Antibody Fv variants against ubiquitin

The target is a protein annotated as ubiquitin: MYIDITIDLKNYDGSVFDLRLSNYLHIKQVIHIAWQAKQISLPKREGGWVRVVNKKAVFSGEYKLSDCGVTTGDRLEIL

The starting Fv, with each chain numbered sequentially (H: marks heavy, L: marks light, and target residues have no prefix): VH: EVTLKESGPALVKPTQTLTLTCTFSGFSLSTSVAGVGWIRQPPGKALEWLANIYWDDKKSYNPSLKNRLTISKDTSKNQVVLTMTNMDPVDTATYYCARVQNEAFDVWGQGTMVTVSS VL: DIQMTQSPSSLSASVGDRVTITCLASEDIPFGLAWYQQKPGKAPKLLIYAAFDLQSGVPSRFSGSGSGTDYTLTISSLQPEDFATYYCQQAYSRSWTFGGGTKVEIK

Backbone model:
Amino acid sequence: MYIDITIDLKNYDGSVFDLRLSNYLHIKQVIHIAWQAKQISLPKREGGWVRVVNKKAVFSGEYKLSDCGVTTGDRLEIL
Amino acid sequence: EVTLKESGPALVKPTQTLTLTCTFSGFSLSTSVAGVGWIRQPPGKALEWLANIYWDDKKSYNPSLKNRLTISKDTSKNQVVLTMTNMDPVDTATYYCARVQNEAFDVWGQGTMVTVSS
Amino acid sequence: DIQMTQSPSSLSASVGDRVTITCLASEDIPFGLAWYQQKPGKAPKLLIYAAFDLQSGVPSRFSGSGSGTDYTLTISSLQPEDFATYYCQQAYSRSWTFGGGTKVEIK
Repeated sequence: MYIDITIDLKNYDGSVFDLRLSNYLHIKQVIHIAWQAKQISLPKREGGWVRVVNKKAVFSGEYKLSDCGVTTGDRLEIL
Repeated sequence: EVTLKESGPALVKPTQTLTLTCTFSGFSLSTSVAGVGWIRQPPGKALEWLANIYWDDKKSYNPSLKNRLTISKDTSKNQVVLTMTNMDPVDTATYYCARVQNEAFDVWGQGTMVTVSS
Repeated sequence: DIQMTQSPSSLSASVGDRVTITCLASEDIPFGLAWYQQKPGKAPKLLIYAAFDLQSGVPSRFSGSGSGTDYTLTISSLQPEDFATYYCQQAYSRSWTFGGGTKVEIK
């Protein structure tokens, strides 16, 4: 199932942008896609942690978006 | 209300295998995106992480102890079991189980004291 | 393994004091840190997760700060019930590690 989420890179280059992607992806794959889409020069962090800002929840890169309950309209701050 | 309770022997002899059971209520590893972990604390000393098991059966172990530890779950009983082989007097500690949420231990059991002595 | 060096190991303080406790990680653990409080004979209690997110039911005088390898727990105005031992714990790697603890005592 495809969802539309906001990626927040305030801990990196400060960019904020939307991605449309499968909720079957693991969070570390989402981070990889974000780095490629925006050609981020800063190294990504190995753990792949995100904060789902609007839900006040934290997950590591090992989780699937669907298992975290991430849906369209959610904001993911990459930590 | 989420609760966890540890059970197992209070006294274990050196070289024996310790089996601890964590029985919990107020959440389920079949319906919740959560985990259960084990932590120990020798008397007067710091906390030491042992192992985690997650709802999807992913497991992680303290690398210094991994060859002695096995963690498993029984979702039908709301139980998590820790087995620790080759017990030694230095393993004397209070053993806690706790729920993993938001990559932290957000609810803890009361702990059970395990003494390893001849 | 990521080692956590907690300081000080103990401190004495009066009610109303501002108390700070620090944790230093041996490598980068971006925000992957929790803080716990433990009173004698009791199980630990989670105060803060993800470096600065306050656990539900924890008083707002507790706060977390820091980034990278350096993290701090602050108690803005120490209360009588805050005399306890405090632990940090990194959960960033698959091998979770606790700090050595900081005992906060009555001056």

All structures and mutation effects here are inferred from computational predictions rather than measured.

Candidate 1 combines H:E103L and L:Y92Q, which make predicted binding weaker. In the starting design, which is the first template, H:E103 in CDR-H3 rests against W49 and hydrogen-bonds to Y63. L:Y92 in CDR-L3 lies against G47 and W49 and hydrogen-bonds to the G47 backbone. The mutant cannot be placed reliably on the target, and neither mutation can be blamed alone. Both are dropped.

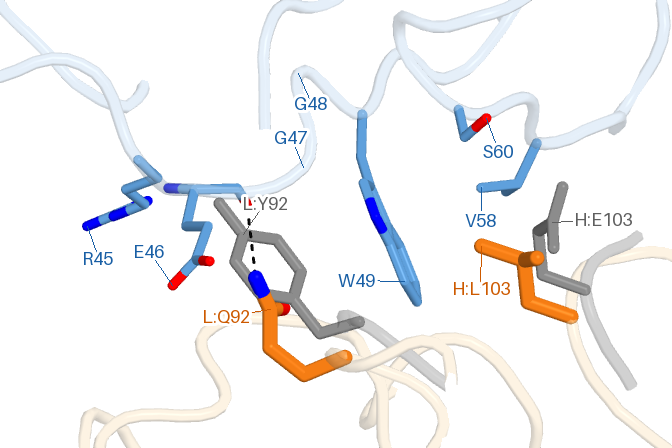
L:Y92Q and H:E103L near target residues G47, W49 and V58, with old side chains in gray, new ones in orange and the target in blue. The close-ups each come from a single predicted structure, whose polar contacts are dashed; the description keeps to bonds found in a majority of the models.

Candidate 2, L:F52Y: predicted binding improves over the template. The phenylalanine in CDR-L2 leans on R51, whereas the tyrosine makes no lasting contact, so the site itself does not explain the gain. Changes elsewhere may contribute: H:K58 forms a salt bridge with E62 and L:F31 reaches N11. Meanwhile L:Y92 shifts its hydrogen bond to the E46 backbone and stops packing against G47 and W49. This candidate becomes the template.

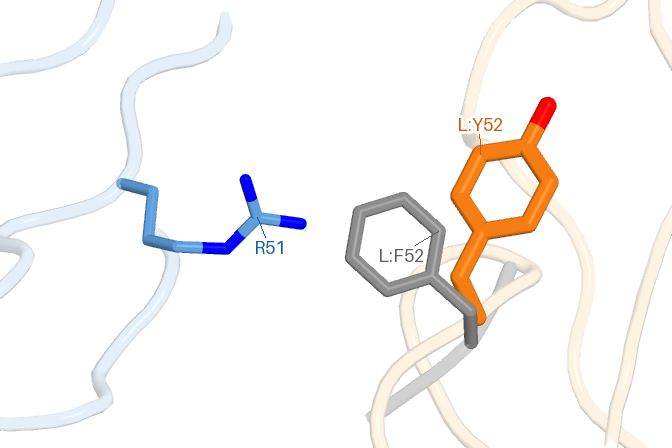
L:F52Y beside target residue R51.

Once H:N102V and L:F31M are introduced in candidate 3, the modelled interaction weakens sharply. In the template, H:N102 in CDR-H3 hydrogen-bonds to the V58 backbone, and L:F31 in CDR-L1 sits against N11 and L79. A valine side chain cannot hydrogen-bond, and methionine replaces a flat ring with a flexible chain. Either could matter, but there is no dependable model of this complex. The template is kept.

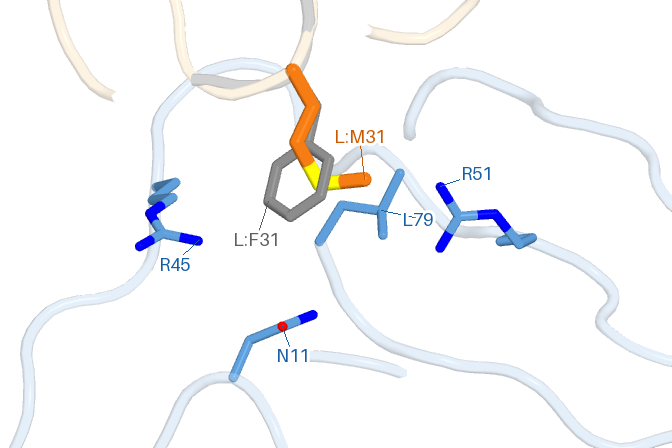
L:F31M overlaid on the template's pose, near target residues N11, R45, R51 and L79.

Candidate 4, with L:G32R, is a weaker predicted hit than the template. The glycine in CDR-L1 only grazes W49. Arginine packs against that ring and hydrogen-bonds to the E46 backbone, while L:A50 and L:Y52 gain contacts with R51. These added contacts do not account for the decline, though fitting a long side chain where there was none may strain the loop. Glycine stays.

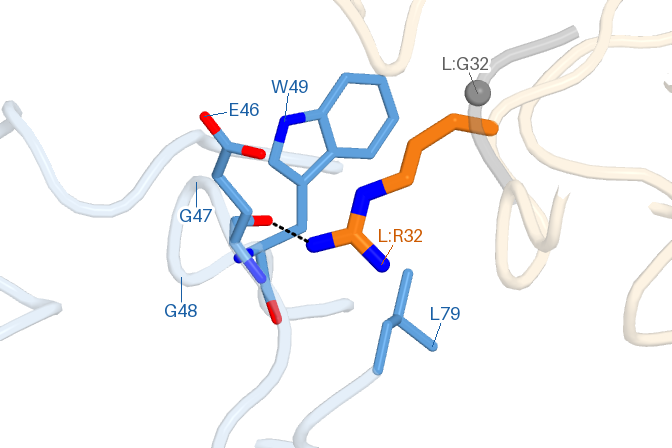
L:G32R with target residues E46 to W49 and L79.

With H:K58N and L:D53F, candidate 5 is predicted to grip the target far less well. The mutations remove the charges behind the salt bridges from H:K58 in CDR-H2 to E62 and from L:D53 in CDR-L2 to R51. Lost charge pairing is a plausible cause, although the mutant's placement is uncertain and the two effects cannot be separated. Neither is kept.

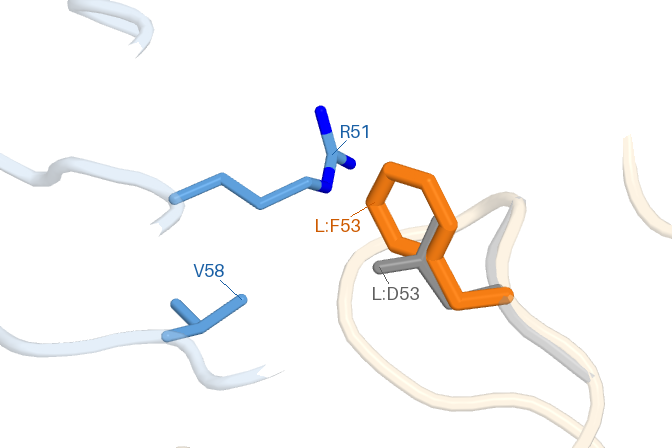
L:D53F overlaid on the template's pose, beside target residues R51 and V58.

In candidate 6, H:S32P and H:E103I make predicted binding stronger. The serine in CDR-H1 has no consistent partner, while proline rests on D67. The glutamate in this template packs only against W49, while isoleucine reaches W49, V58, F59 and S60. H:V33 also gains C68, as H:W55 loses D67 and L:F31 loses N11. A branched, nonpolar side chain plausibly suits the largely hydrophobic patch better than a charged one, but the proline may share the credit, and the similar leucine belongs to the weaker pair in candidate 1. Both mutations enter the template.

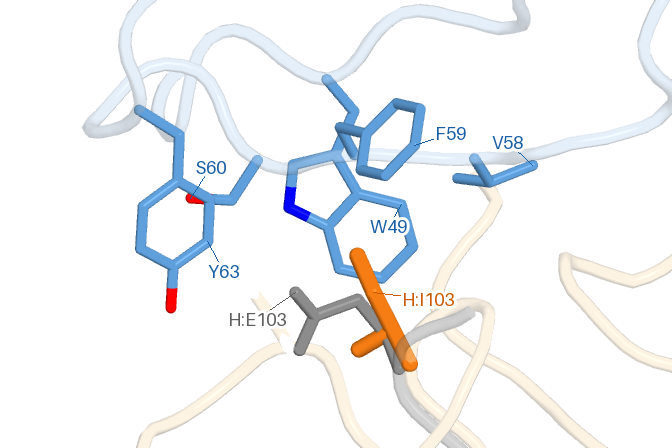
H:E103I among target residues W49, V58, F59, S60 and Y63.

Candidate 7, L:Y52D with L:Y92R: computed binding improves over the template. Aspartate turns an idle position into a salt bridge with R51. L:Y92 only brushes E46 and W49 in this template, whereas arginine lies along W49 and hydrogen-bonds to the E46 backbone. The L:A50 backbone also bonds to R51, L:D53 packs against R51, and L:F31 regains N11. Charge pairing and arginine's long reach may both help. The pair is carried forward.

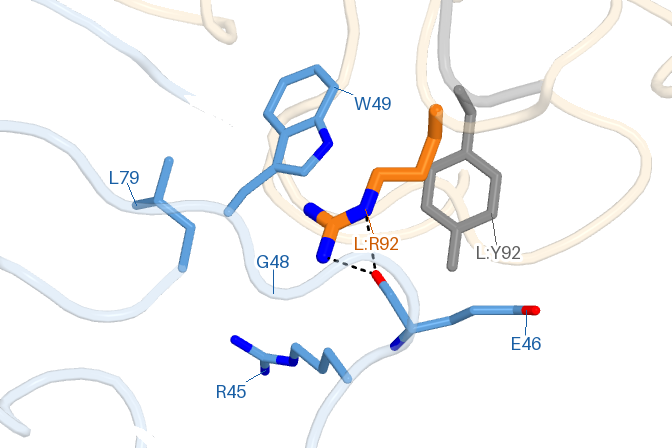
L:Y92R with target residues R45, E46, G48, W49 and L79.

Once L:Y49L is introduced in candidate 8, the predicted interaction weakens greatly. This framework tyrosine hydrogen-bonds to the K56 backbone and covers V58. Leucine, shorter and without a hydroxyl, scarcely reaches K56. H:I103 also loses F59 and S60, and L:F31 loses N11, which suggests that the tyrosine helps seat both chains. It stays in the template.

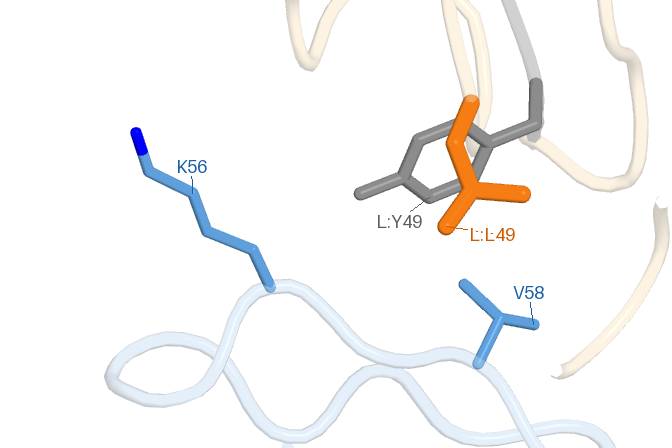
L:Y49L beside target residues K56 and V58.

Candidate 9, with L:R92M, is a much weaker predicted hit than the template. Methionine packs against E46 and W49 but lacks arginine's hydrogen bond to the E46 backbone. With no other contacts changing, the polar, charged tip appears to supply something that packing alone cannot. Arginine is retained.

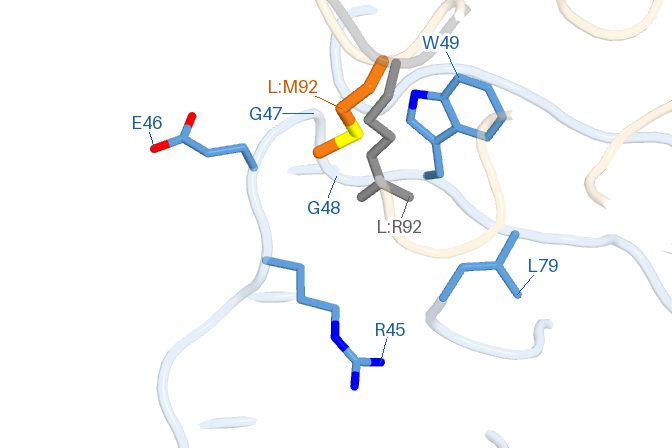
L:R92M with target residues R45 to W49 and L79.

With H:N102F and L:F31N, candidate 10 is expected to hold the target far more weakly. H:N102 in the template touches A57 as well as bonding to the V58 backbone, and L:F31 contacts N11 and L79. The mutations put a bulky ring at the polar contact and a small amide at the hydrophobic one. Either mismatch could be responsible, but no trustworthy bound structure emerges. Both are discarded.

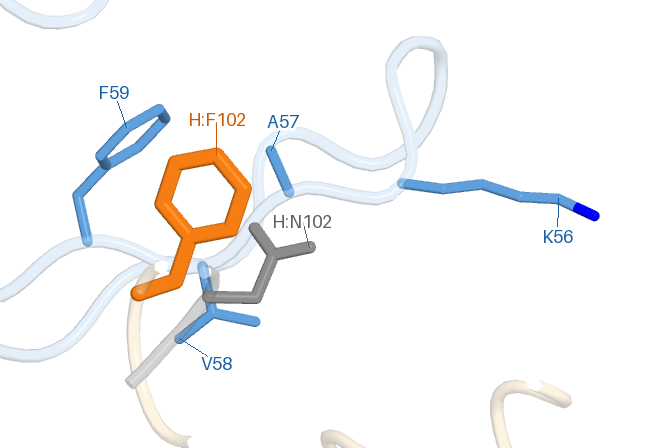
H:N102F beside target residues K56 to F59.

In candidate 11, H:N102L alone makes predicted binding much weaker. Leucine is close to asparagine in size but has no amide to offer the V58 backbone. Its contacts cannot be assigned with confidence, yet the result suggests that hydrogen bonding matters more here than filling the space beside A57. The template is unchanged.

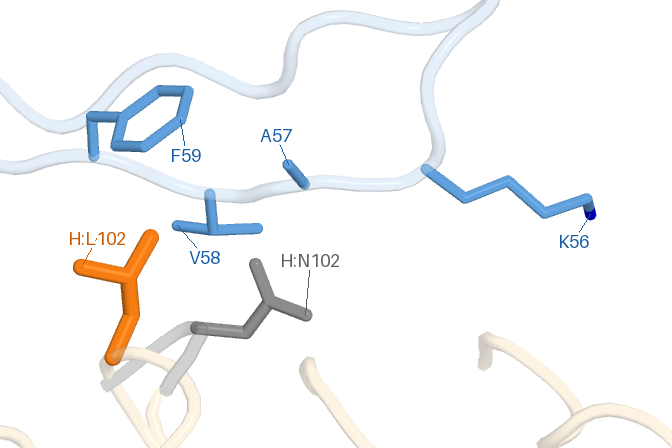
H:N102L beside target residues K56 to F59.

Candidate 12, H:N102P: modelled binding deteriorates steeply versus the template. Proline removes the side-chain amide and the backbone NH at the position facing A57 and V58, and it may also reshape CDR-H3. The prediction settles on no clear binding mode, so these causes remain inferences. Asparagine stays.

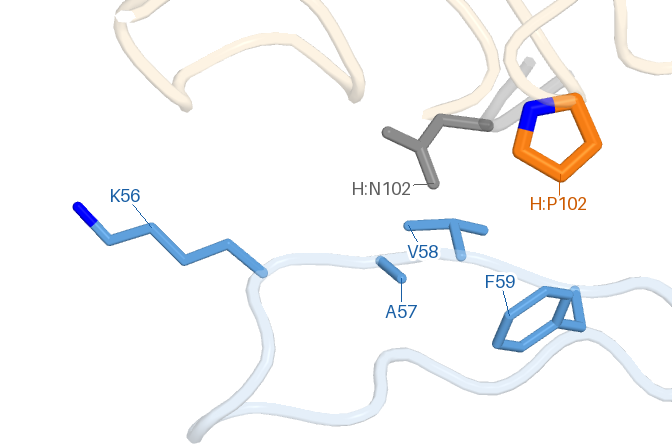
H:N102P beside target residues K56 to F59.

Once H:Y54S and H:N102V are introduced in candidate 13, the computed interaction weakens severely. H:Y54 in CDR-H2 has only a glancing contact with Y63, which serine does not keep. Valine packs against V58 and F59, but the bond to the V58 backbone and the A57 contact are gone. H:V33 also loses D67, and H:I103 loses F59 and S60. The missing hydrogen bond fits the other H:N102 replacements, although H:Y54S may contribute. Neither is adopted.

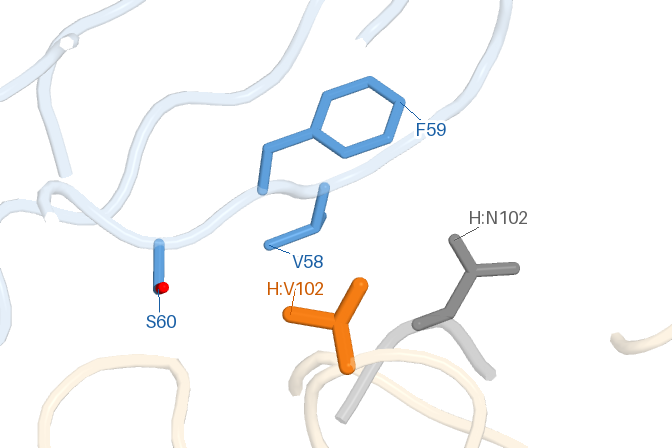
H:N102V near target residues V58, F59 and S60, with the template overlaid on the candidate's pose.

Candidate 14, with L:F31L and L:D52Y, is a weaker predicted hit than the template. Leucine keeps the phenylalanine's contact with L79 but not with N11. Tyrosine packs against R51 and hydrogen-bonds to R51 and E77, replacing the aspartate's salt bridge. H:N102 also loses A57, and L:A50 loses V58. The new neutral contacts apparently do not offset the combined losses, and the template stands.

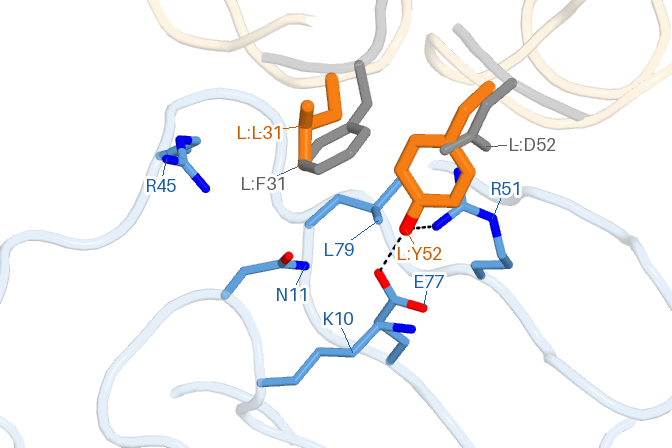
L:F31L and L:D52Y with target residues N11, R51, E77 and L79.

With H:Y54F and L:A91L, candidate 15 is predicted to grip the target about as well as the template. Either ring at H:54 only skims Y63, and either side chain at L:91 in CDR-L3 only skims W49. Both positions seem peripheral, and the mutations are not carried forward.

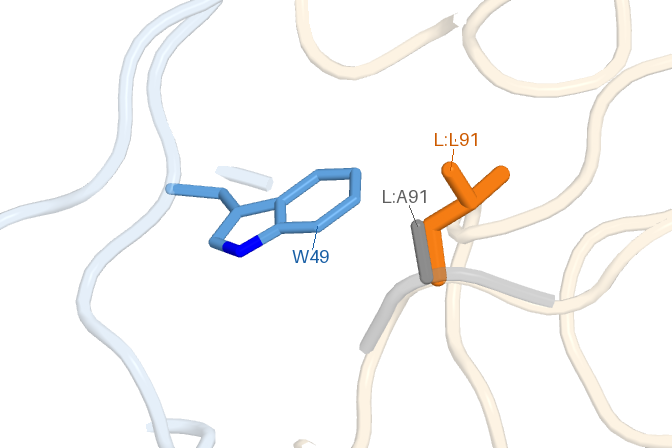
L:A91L beside target residue W49.

The best design overall is candidate 7, which is predicted to bind far better than the start and has a confidently modelled interface. It carries H:S32P, H:E103I, L:F52D (by way of tyrosine) and L:Y92R: VH: EVTLKESGPALVKPTQTLTLTCTFSGFSLSTPVAGVGWIRQPPGKALEWLANIYWDDKKSYNPSLKNRLTISKDTSKNQVVLTMTNMDPVDTATYYCARVQNIAFDVWGQGTMVTVSS VL: DIQMTQSPSSLSASVGDRVTITCLASEDIPFGLAWYQQKPGKAPKLLIYAADDLQSGVPSRFSGSGSGTDYTLTISSLQPEDFATYYCQQARSRSWTFGGGTKVEIK

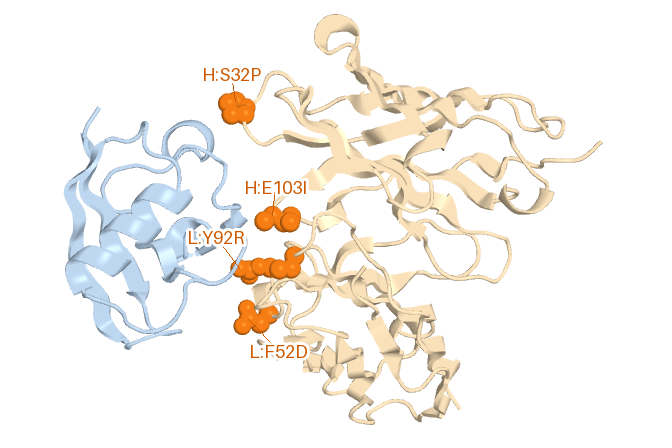
The whole complex of candidate 7, with the target in pale blue, the binder in pale orange and side chains that differ from the start as orange spheres.

The predictions favor a binder that hydrogen-bonds to this target's exposed backbone: asparagine at H:102 for V58, tyrosine at L:49 for K56 and arginine at L:92 for E46. A lone nonpolar replacement at any of these carries a large predicted cost.

The remaining preferences rest mainly on paired mutations and are less certain. They favor isoleucine at H:103 against W49, V58 and F59, proline at H:32 against D67, and phenylalanine at L:31 against N11 and L79. They also favor complementary charges, with aspartates at L:52 and L:53 facing R51 and lysine at H:58 facing E62. The changes to avoid are trading bonds to the backbone for hydrophobic packing, stripping out the salt bridges, and putting arginine in place of L:G32, where extra contacts come with weaker predicted binding.